# Side-chain preferences of a minibinder against a four-helix bundle copper-binding protein

An aspartate in a crowded electrostatic setting marks the site on the target, a bacterial four-helix bundle copper-binding protein: the starting binder presents it with both arginines and a glutamate. The binder is a 71-residue miniprotein that lays two helices along the target's helical surface. No experimental data underlie the structures or binding outcomes described here; all are predictions.

Target sequence: MENTVECIEACVECAQACTACADACLSDDAVAELTKCIRANADCADVCDTARVLSRHTGYDANLTRSVLEACAQACKSCGDECDRHGGMHDHCRICAEACRRCEQACRDLISSLG

Starting binder sequence: GRTREQLRIIIRKVRGYLRGLDRRRKRAKRKIKEGDPKKRDLYREILAEAIRRYAMFLEWLRELEEEAARA

The predicted pose of the binder on its target:
Amino acid sequence: MENTVECIEACVECAQACTACADACLSDDAVAELTKCIRANADCADVCDTARVLSRHTGYDANLTRSVLEACAQACKSCGDECDRHGGMHDHCRICAEACRRCEQACRDLISSLG
Amino acid sequence: GRTREQLRIIIRKVRGYLRGLDRRRKRAKRKIKEGDPKKRDLYREILAEAIRRYAMFLEWLRELEEEAARA
């Protein structure tokens, strides 16, 4: 139960960071080089909507919950990897990568707690 | 169920996200009108996504607030 709340918090924080990162990339003069990052952030924000699913699934279906968390962890890993490629030049990418790593770990921790 | 305090933490995060999405919607609309014409389709995608997310998270916020009232 505590891990679930932590995972939900991490997912919402990650969605916010990804949204801010995509927005900052969109406004950058080098936007043509950031198109992939923009898409990765948008996709990751969509998958982080898993937080809404988790809030409704207390005791619902462990297989579904695990599958959704695995997808979220993977999206966070992929987005974090992409953001790390740009983090030296863009603060929002660095902040987003950090949020993605926290969210990935939170999803994996919750998966482990499902036994 | 979740405690009122746990729900307040989640609610605060969701409200913050909604404020960010509102800013994004406004910025995207401005960029569609005044920005680089070559990027107009990308800005339209960003606007549509922000509108959709705002509606989804607003609905979720209402559900969380109802749950907190019962906690």
């Amino acid at each position: 139960m505590e891990n679930t709340v932590e995972c939900i918090e991490a997912c919402v924080e990650c969605a916010q960071a990804c949204t801010a990162c995509a927005d900052a990339c969109l406004s950058d003069d080098a936007v043509a080089e950031l198109t992939k990052c923009i898409r990765a952030n948008a996709d990751c924000a969509d998958v982080c909507d898993t937080a809404r699913v988790l809030s409704r699934h207390t005791g619902y279906d462990a297989n579904l919950t695990r599958s959704v968390l695995e997808a979220c962890a993977q999206a966070c890993k992929s987005c974090g990897d992409e953001c790390d490629r740009h983090g030296g030049m863009h603060d929002h990418c660095r902040i987003c990568a950090e949020a993605c790593r926290r969210c990935e770990q939170a999803c994996r921790d919750l998966i482990s707690s499902l036994g | 169920g979740r405690t009122r305090e746990q729900l307040r933490i989640i609610i605060r995060k969701v409200r913050g996200y909604l404020r960010g999405l509102d800013r994004r919607r406004k910025r995207a609309k401005r960029k569609i009108k005044e920005g680089d014409p070559k990027k107009r389709d990308l800005y339209r995608e960003i606007l549509a996504e922000a509108i959709r997310r705002y509606a989804m998270f607003l609905e979720w916020l209402r559900e969380l607030e109802e749950e907190a009232a019962r906690a």

That aspartate is target D46. Each design below is made from, and compared with, the current lead, meaning the best-ranked sequence up to that point.

## Charged residues of helix 2 and position 10 of helix 1

Under R52L, the predicted affinity of the binder moves downward. Binder R52 forms a salt bridge with target D46, which a neutral leucine cannot supply. The variant has no reliable modelled pose, so the lost charge pair is only a likely cause.

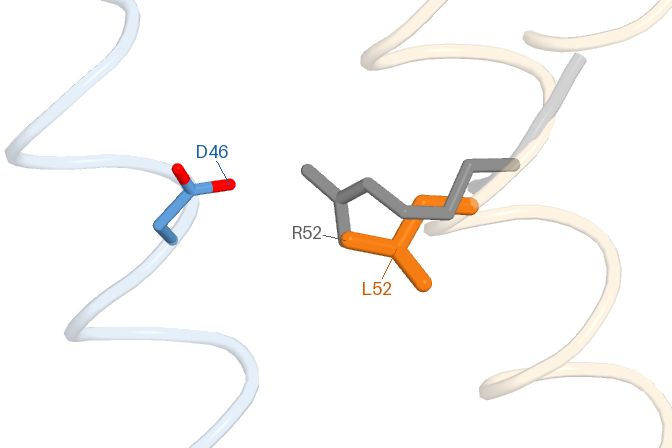
Close-up of R52L beside target D46, with the old side chain in gray, the new one in orange and target residues in blue. In every panel, a dashed line is a polar contact in that particular model; the text goes by what most predictions agree on, which may be fewer bonds.

I10M weakens predicted binding to the target. Binder I10 rests against target I8, whereas the methionine design cannot be placed with confidence. Both side chains are hydrophobic, which suggests that the compact, branched shape of isoleucine matters here.

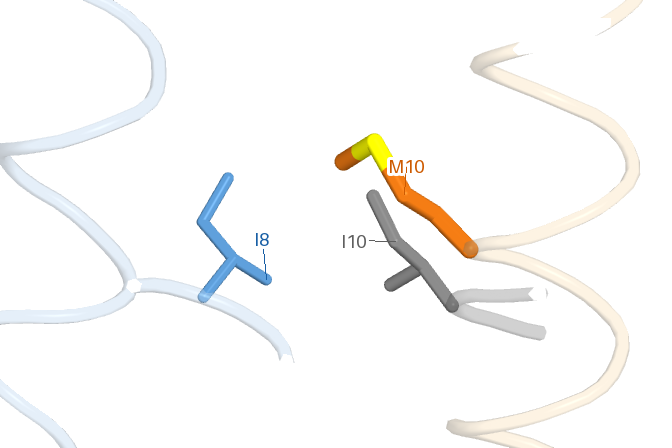
I10M shown with target I8.

If E63D were made, binding would be expected to suffer. Binder E63 pairs with R56 in a target loop. Aspartate keeps the charge but is one methylene shorter and may reach that surface less easily, although the variant's pose is too uncertain to confirm this.

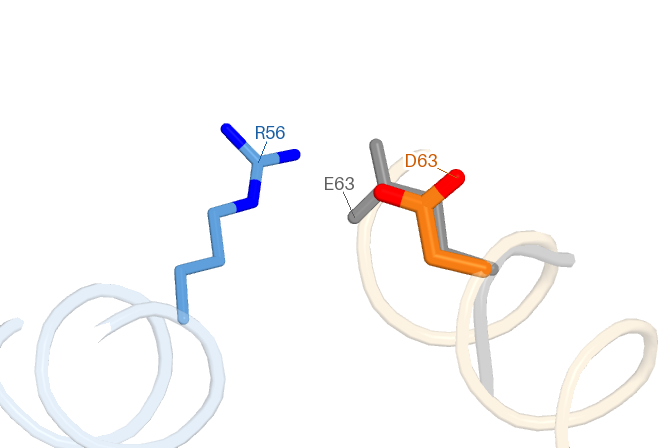
E63D superimposed on the earlier design's pose, with target R56.

Under I10W, computed affinity falls. The contact of binder I10 with target I8 gives way to an ill-defined complex. With methionine and tryptophan both ranking below isoleucine, a longer or bulkier hydrophobic group appears to fit this position poorly.

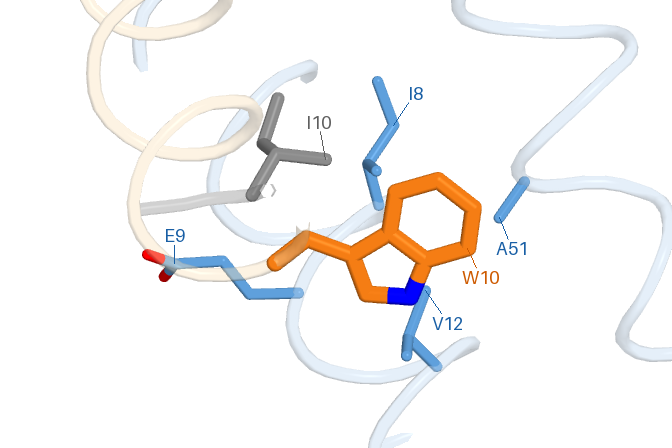
I10W superimposed on the earlier design's pose, with target I8, E9, V12 and A51.

E49N and E63I together weaken modelled binding. The first removes a negative charge close to target D46, in principle a relief, while the second removes the partner of target R56. No dependable pose results, and the two effects cannot be separated. The starting sequence remains the current lead.

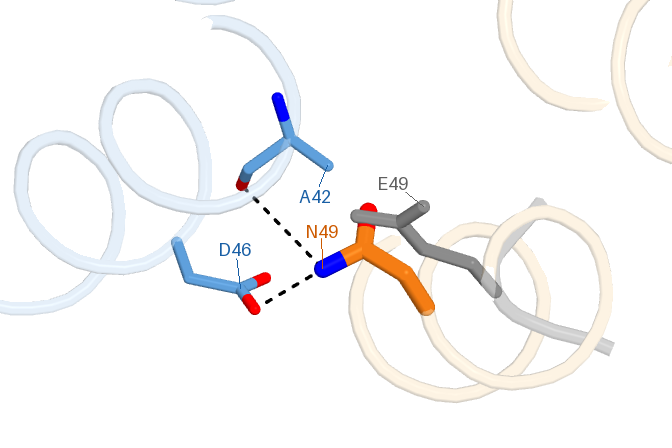
E49N shown with target A42 and D46.

## The middle of helix 2, opposite target D46 and D49

If F57Y were made, predicted binding would be greatly improved. Binder F57 only grazes target D49, whereas tyrosine lies against it and donates a hydrogen bond. The added hydroxyl plausibly gives the carboxylate a polar partner that a bare phenyl ring cannot offer.

Neighbouring contacts also shift. Binder Y17 replaces V14 against target V12, and binder R53 loses its hydrogen bond to the backbone of target A42 and its packing against D46, though that salt bridge persists. F57Y is carried forward.

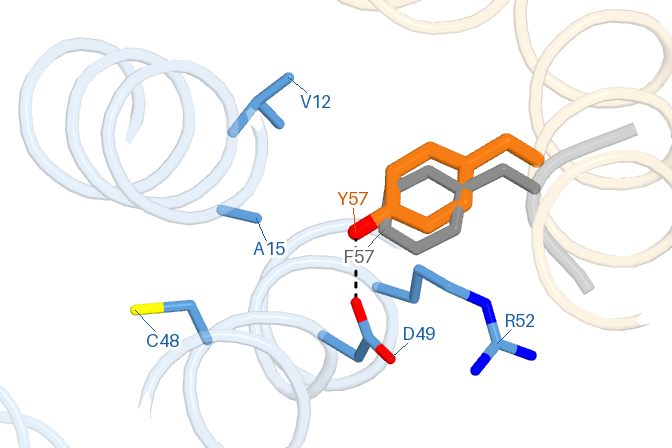
F57Y shown with target V12, A15, C48, D49 and R52.

Under R53L, predicted affinity moves sharply downward. In the current lead, binder R53 forms salt bridges with target D46 and D49, lies against A45 and hydrogen-bonds to its backbone. Leucine could offer only the packing, and the design has no convincing bound arrangement.

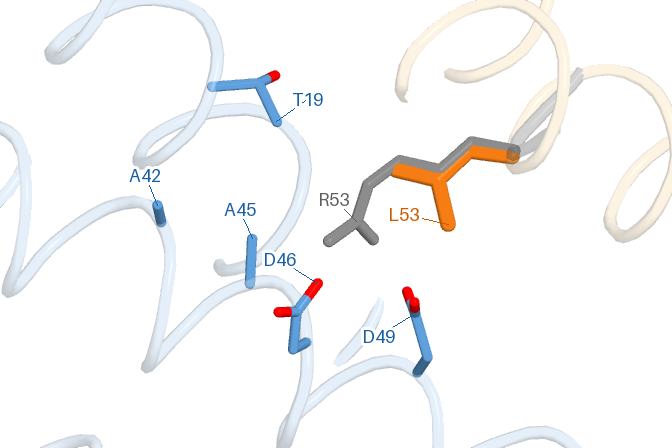
R53L superimposed on the earlier design's pose, with target A45, D46 and D49 among the residues drawn.

R53D greatly weakens computed binding. It puts a carboxylate where arginine bridged target D46 and D49, presumably turning attraction into repulsion. The resulting complex is too uncertain for new contacts to be assigned.

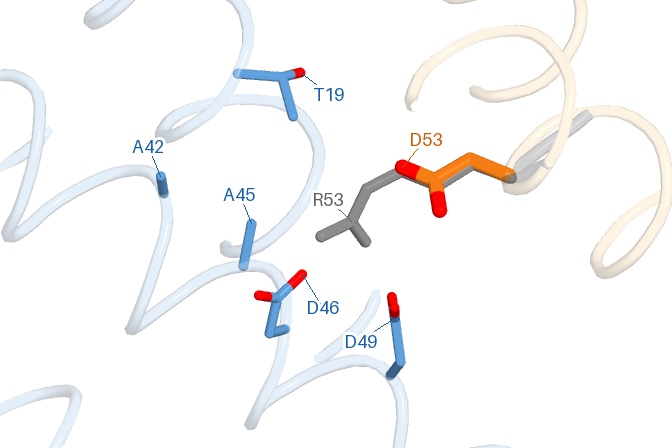
R53D superimposed on the earlier design's pose, with target T19, A42, A45, D46 and D49.

If K13R and R53M were made together, binding would be expected to be severely compromised. Binder K13 lies along target E9 and V12, and arginine preserves its charge. Methionine retains much of the length of R53 but none of its charge or hydrogen-bond donors. No reliable pose emerges. The other substitutions at position 53 point to R53M as the likelier cause, but K13R is not tested alone.

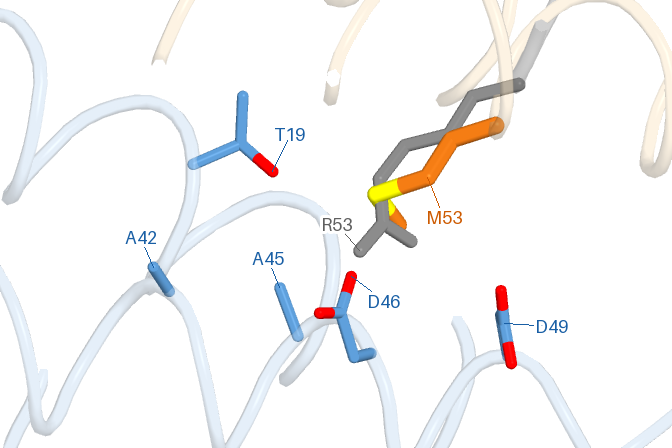
R53M shown with target T19, A42, A45, D46 and D49.

## Helix 1 near the target's N terminus

Under I9R, modelled affinity moves strongly upward. Binder I9 presents only hydrocarbon to target E9. Arginine maintains that packing and adds salt bridges to target E2 and E9, so charge complementarity is the probable source of the gain. Nearby, binder Q6 acquires a hydrogen bond to target E2, and binder I10 meets target V5. The current lead now carries F57Y and I9R.

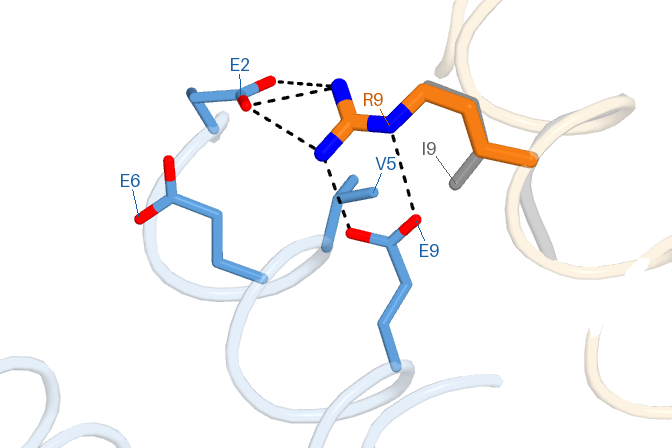
I9R shown with target E2, V5, E6 and E9.

## The C-terminal part of helix 2

E63W leaves predicted binding essentially unchanged. The salt bridge to target R56 is exchanged for packing against S55 and R56. Binder R2 trades a hydrogen bond to target S55 for one to the L54 backbone, and the contacts just gained by binder Q6 and I10 disappear. In this background the charge at position 63 seems dispensable, perhaps because tryptophan has the reach that aspartate lacks. The substitution is not retained.

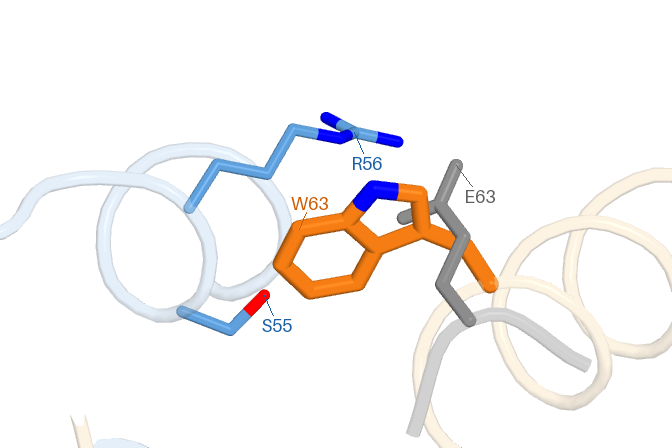
E63W shown with target S55 and R56.

If Y57M were made, computed binding would be largely untouched. Methionine lies against target D49 and R52 but cannot reproduce the tyrosine's hydrogen bond. Binder Y17 instead switches its hydrogen bond from target T19 to D49, which may explain why methionine matches tyrosine where phenylalanine does not. Binder R2 loses a hydrogen bond to target S55, and binder R52 its salt bridge to target D46. The current lead keeps Y57.

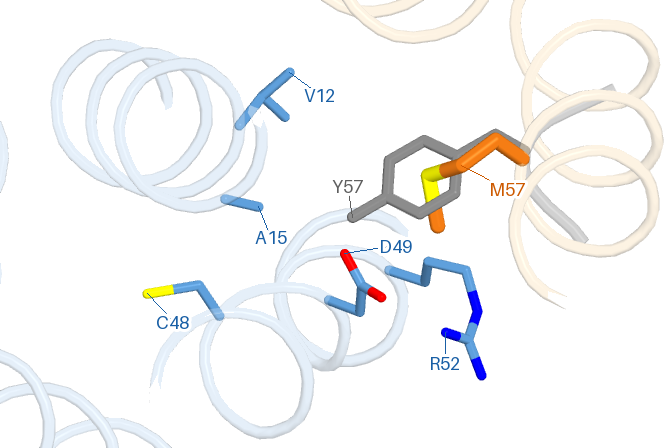
Y57M shown with target V12, A15, C48, D49 and R52.

## Helix 1 and the ends of the interface

Under K13Y, predicted affinity declines. Tyrosine preserves the lysine's contacts with target E9 and V12 and extends to E13, while the salt bridge from binder R52 to target D46 is lost. Removing a positive charge from between glutamates may cost more than the extra packing returns.

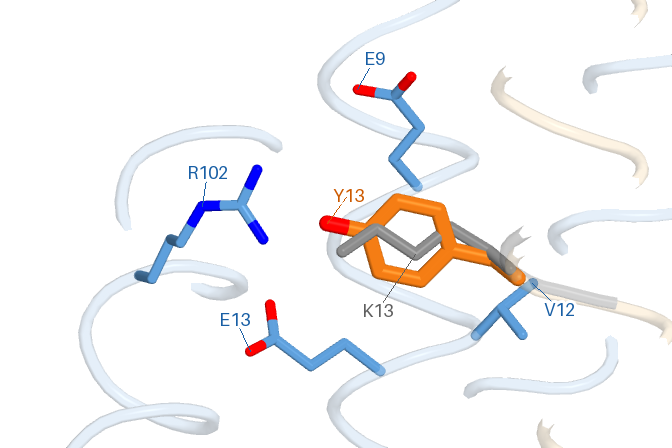
K13Y shown with target E9, V12, E13 and R102.

V14E and G16N together greatly weaken modelled binding. Binder V14 and G16 make only glancing contact with target V12 and Q16, respectively, and the variant has no trustworthy pose. These contacts do not explain so large a loss. A charge next to the hydrophobic target V12 could contribute, as could a disturbance of binder helix 1.

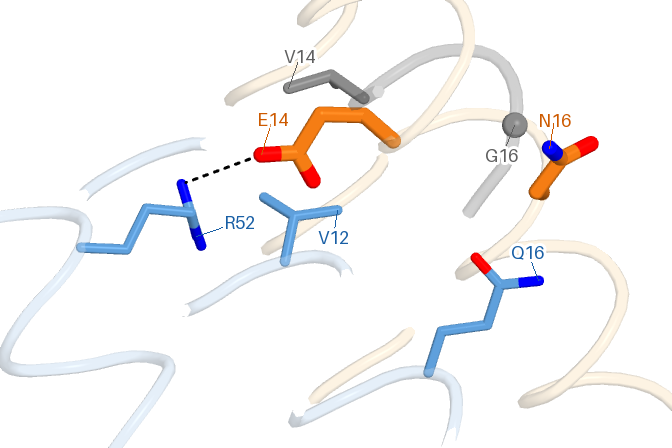
V14E and G16N shown with target V12, Q16 and R52.

If Q6N were made, predicted binding would be compromised. Asparagine still touches target V5 but lacks the glutamine's hydrogen bond to target E2, probably because it is shorter. Binder R2 also loses its packing and hydrogen bonds with target S55. The current lead is unchanged.

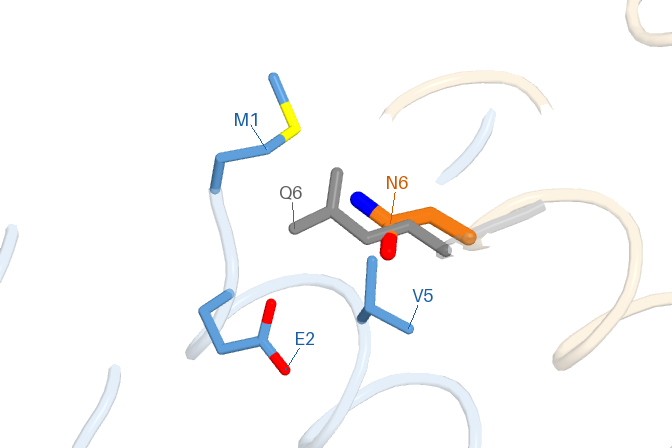
Q6N shown with target M1, E2 and V5.

Under R2F and I46T together, computed affinity moves upward. In the binder's N-terminal loop, phenylalanine gives up the arginine's hydrogen bonds to target S55 but spreads across M1, T4, V5 and S55. On helix 2, I46 rests against target L26, whereas threonine only brushes D23 and L26. The broader packing of F2 is a plausible benefit, but neither substitution is tested alone, so the gain belongs to the pair. Both are carried forward.

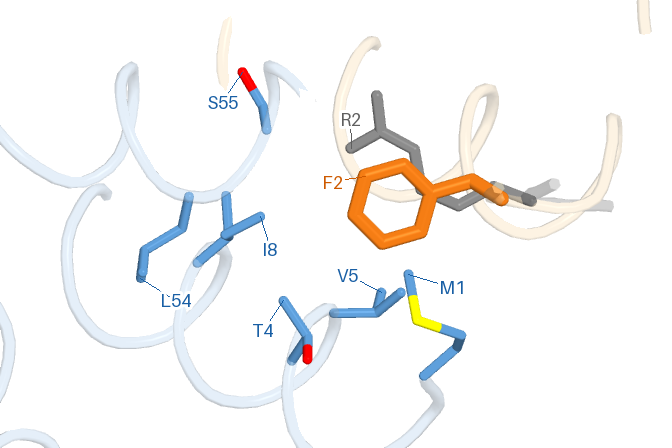
R2F shown with target M1, T4, V5, I8, L54 and S55.

G20H strengthens predicted binding to the target. Binder G20 has no persistent contact, whereas histidine reaches target Q16 and A20 and hydrogen-bonds to T19. Binder R53 also gains packing against target D49. The imidazole appears to fill a vacant, partly polar space, and replacing glycine may also steady the helix. G20H joins the current lead.

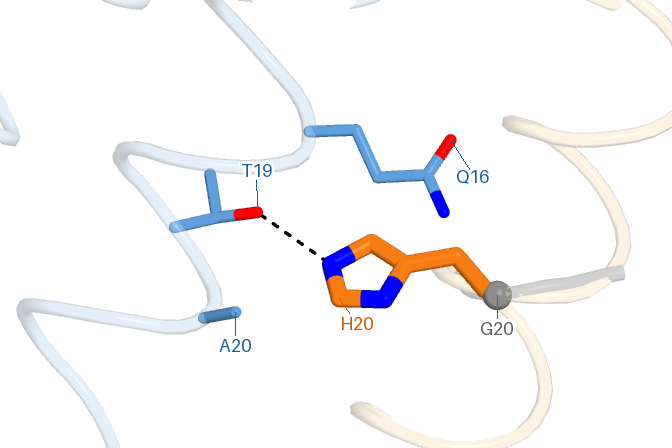
G20H shown with target Q16, T19 and A20.

## The interface as a whole

The best design overall carries R2F, I9R, G20H, I46T and F57Y, and its predicted binding ranks far above that of the starting sequence. Its interface is modelled with confidence.

Final binder sequence: GFTREQLRRIIRKVRGYLRHLDRRRKRAKRKIKEGDPKKRDLYRETLAEAIRRYAMYLEWLRELEEEAARA

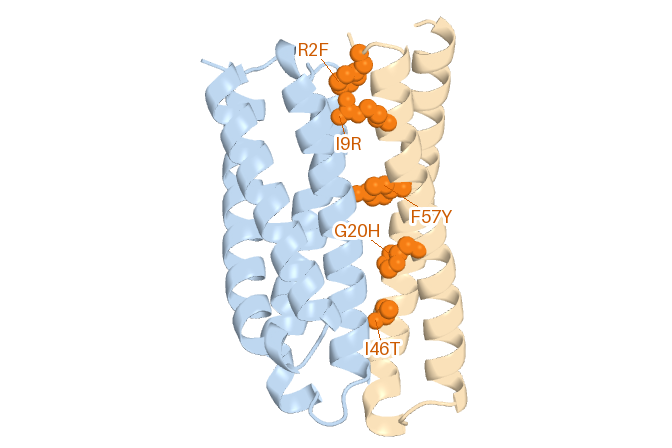
The final complex, with the target in pale blue, the binder in pale orange and side chains that differ from the start as orange spheres.

The predictions favor a binder that meets this target's acidic surface with long, positively charged side chains. The clearest cases are R53, opposite target D46 and D49, and R9, opposite target E2 and E9. Lysine is likewise preferred to tyrosine at binder position 13, and arginine to leucine at position 52 in the starting background. Target D49 also appears to benefit from a tyrosine hydroxyl, supplied by binder Y57 or, when position 57 is methionine, by Y17.

The favored packing uses binder I10 against target V5 and I8, with histidine at position 20 and glutamine at position 6 where the surroundings are more polar. F2 covers the target's N terminus and is favored in combination with T46. Binder Y17 and W60 both lie against target V12, and binder R24 and R27 pair with target D23, although none of these binder residues is varied.

The predictions argue most strongly against neutralizing or reversing the charge of binder R53 and against combining V14E with G16N. They also disfavor longer or bulkier side chains at position 10 and shorter ones at positions 6 and 63, even when the chemical character is conserved.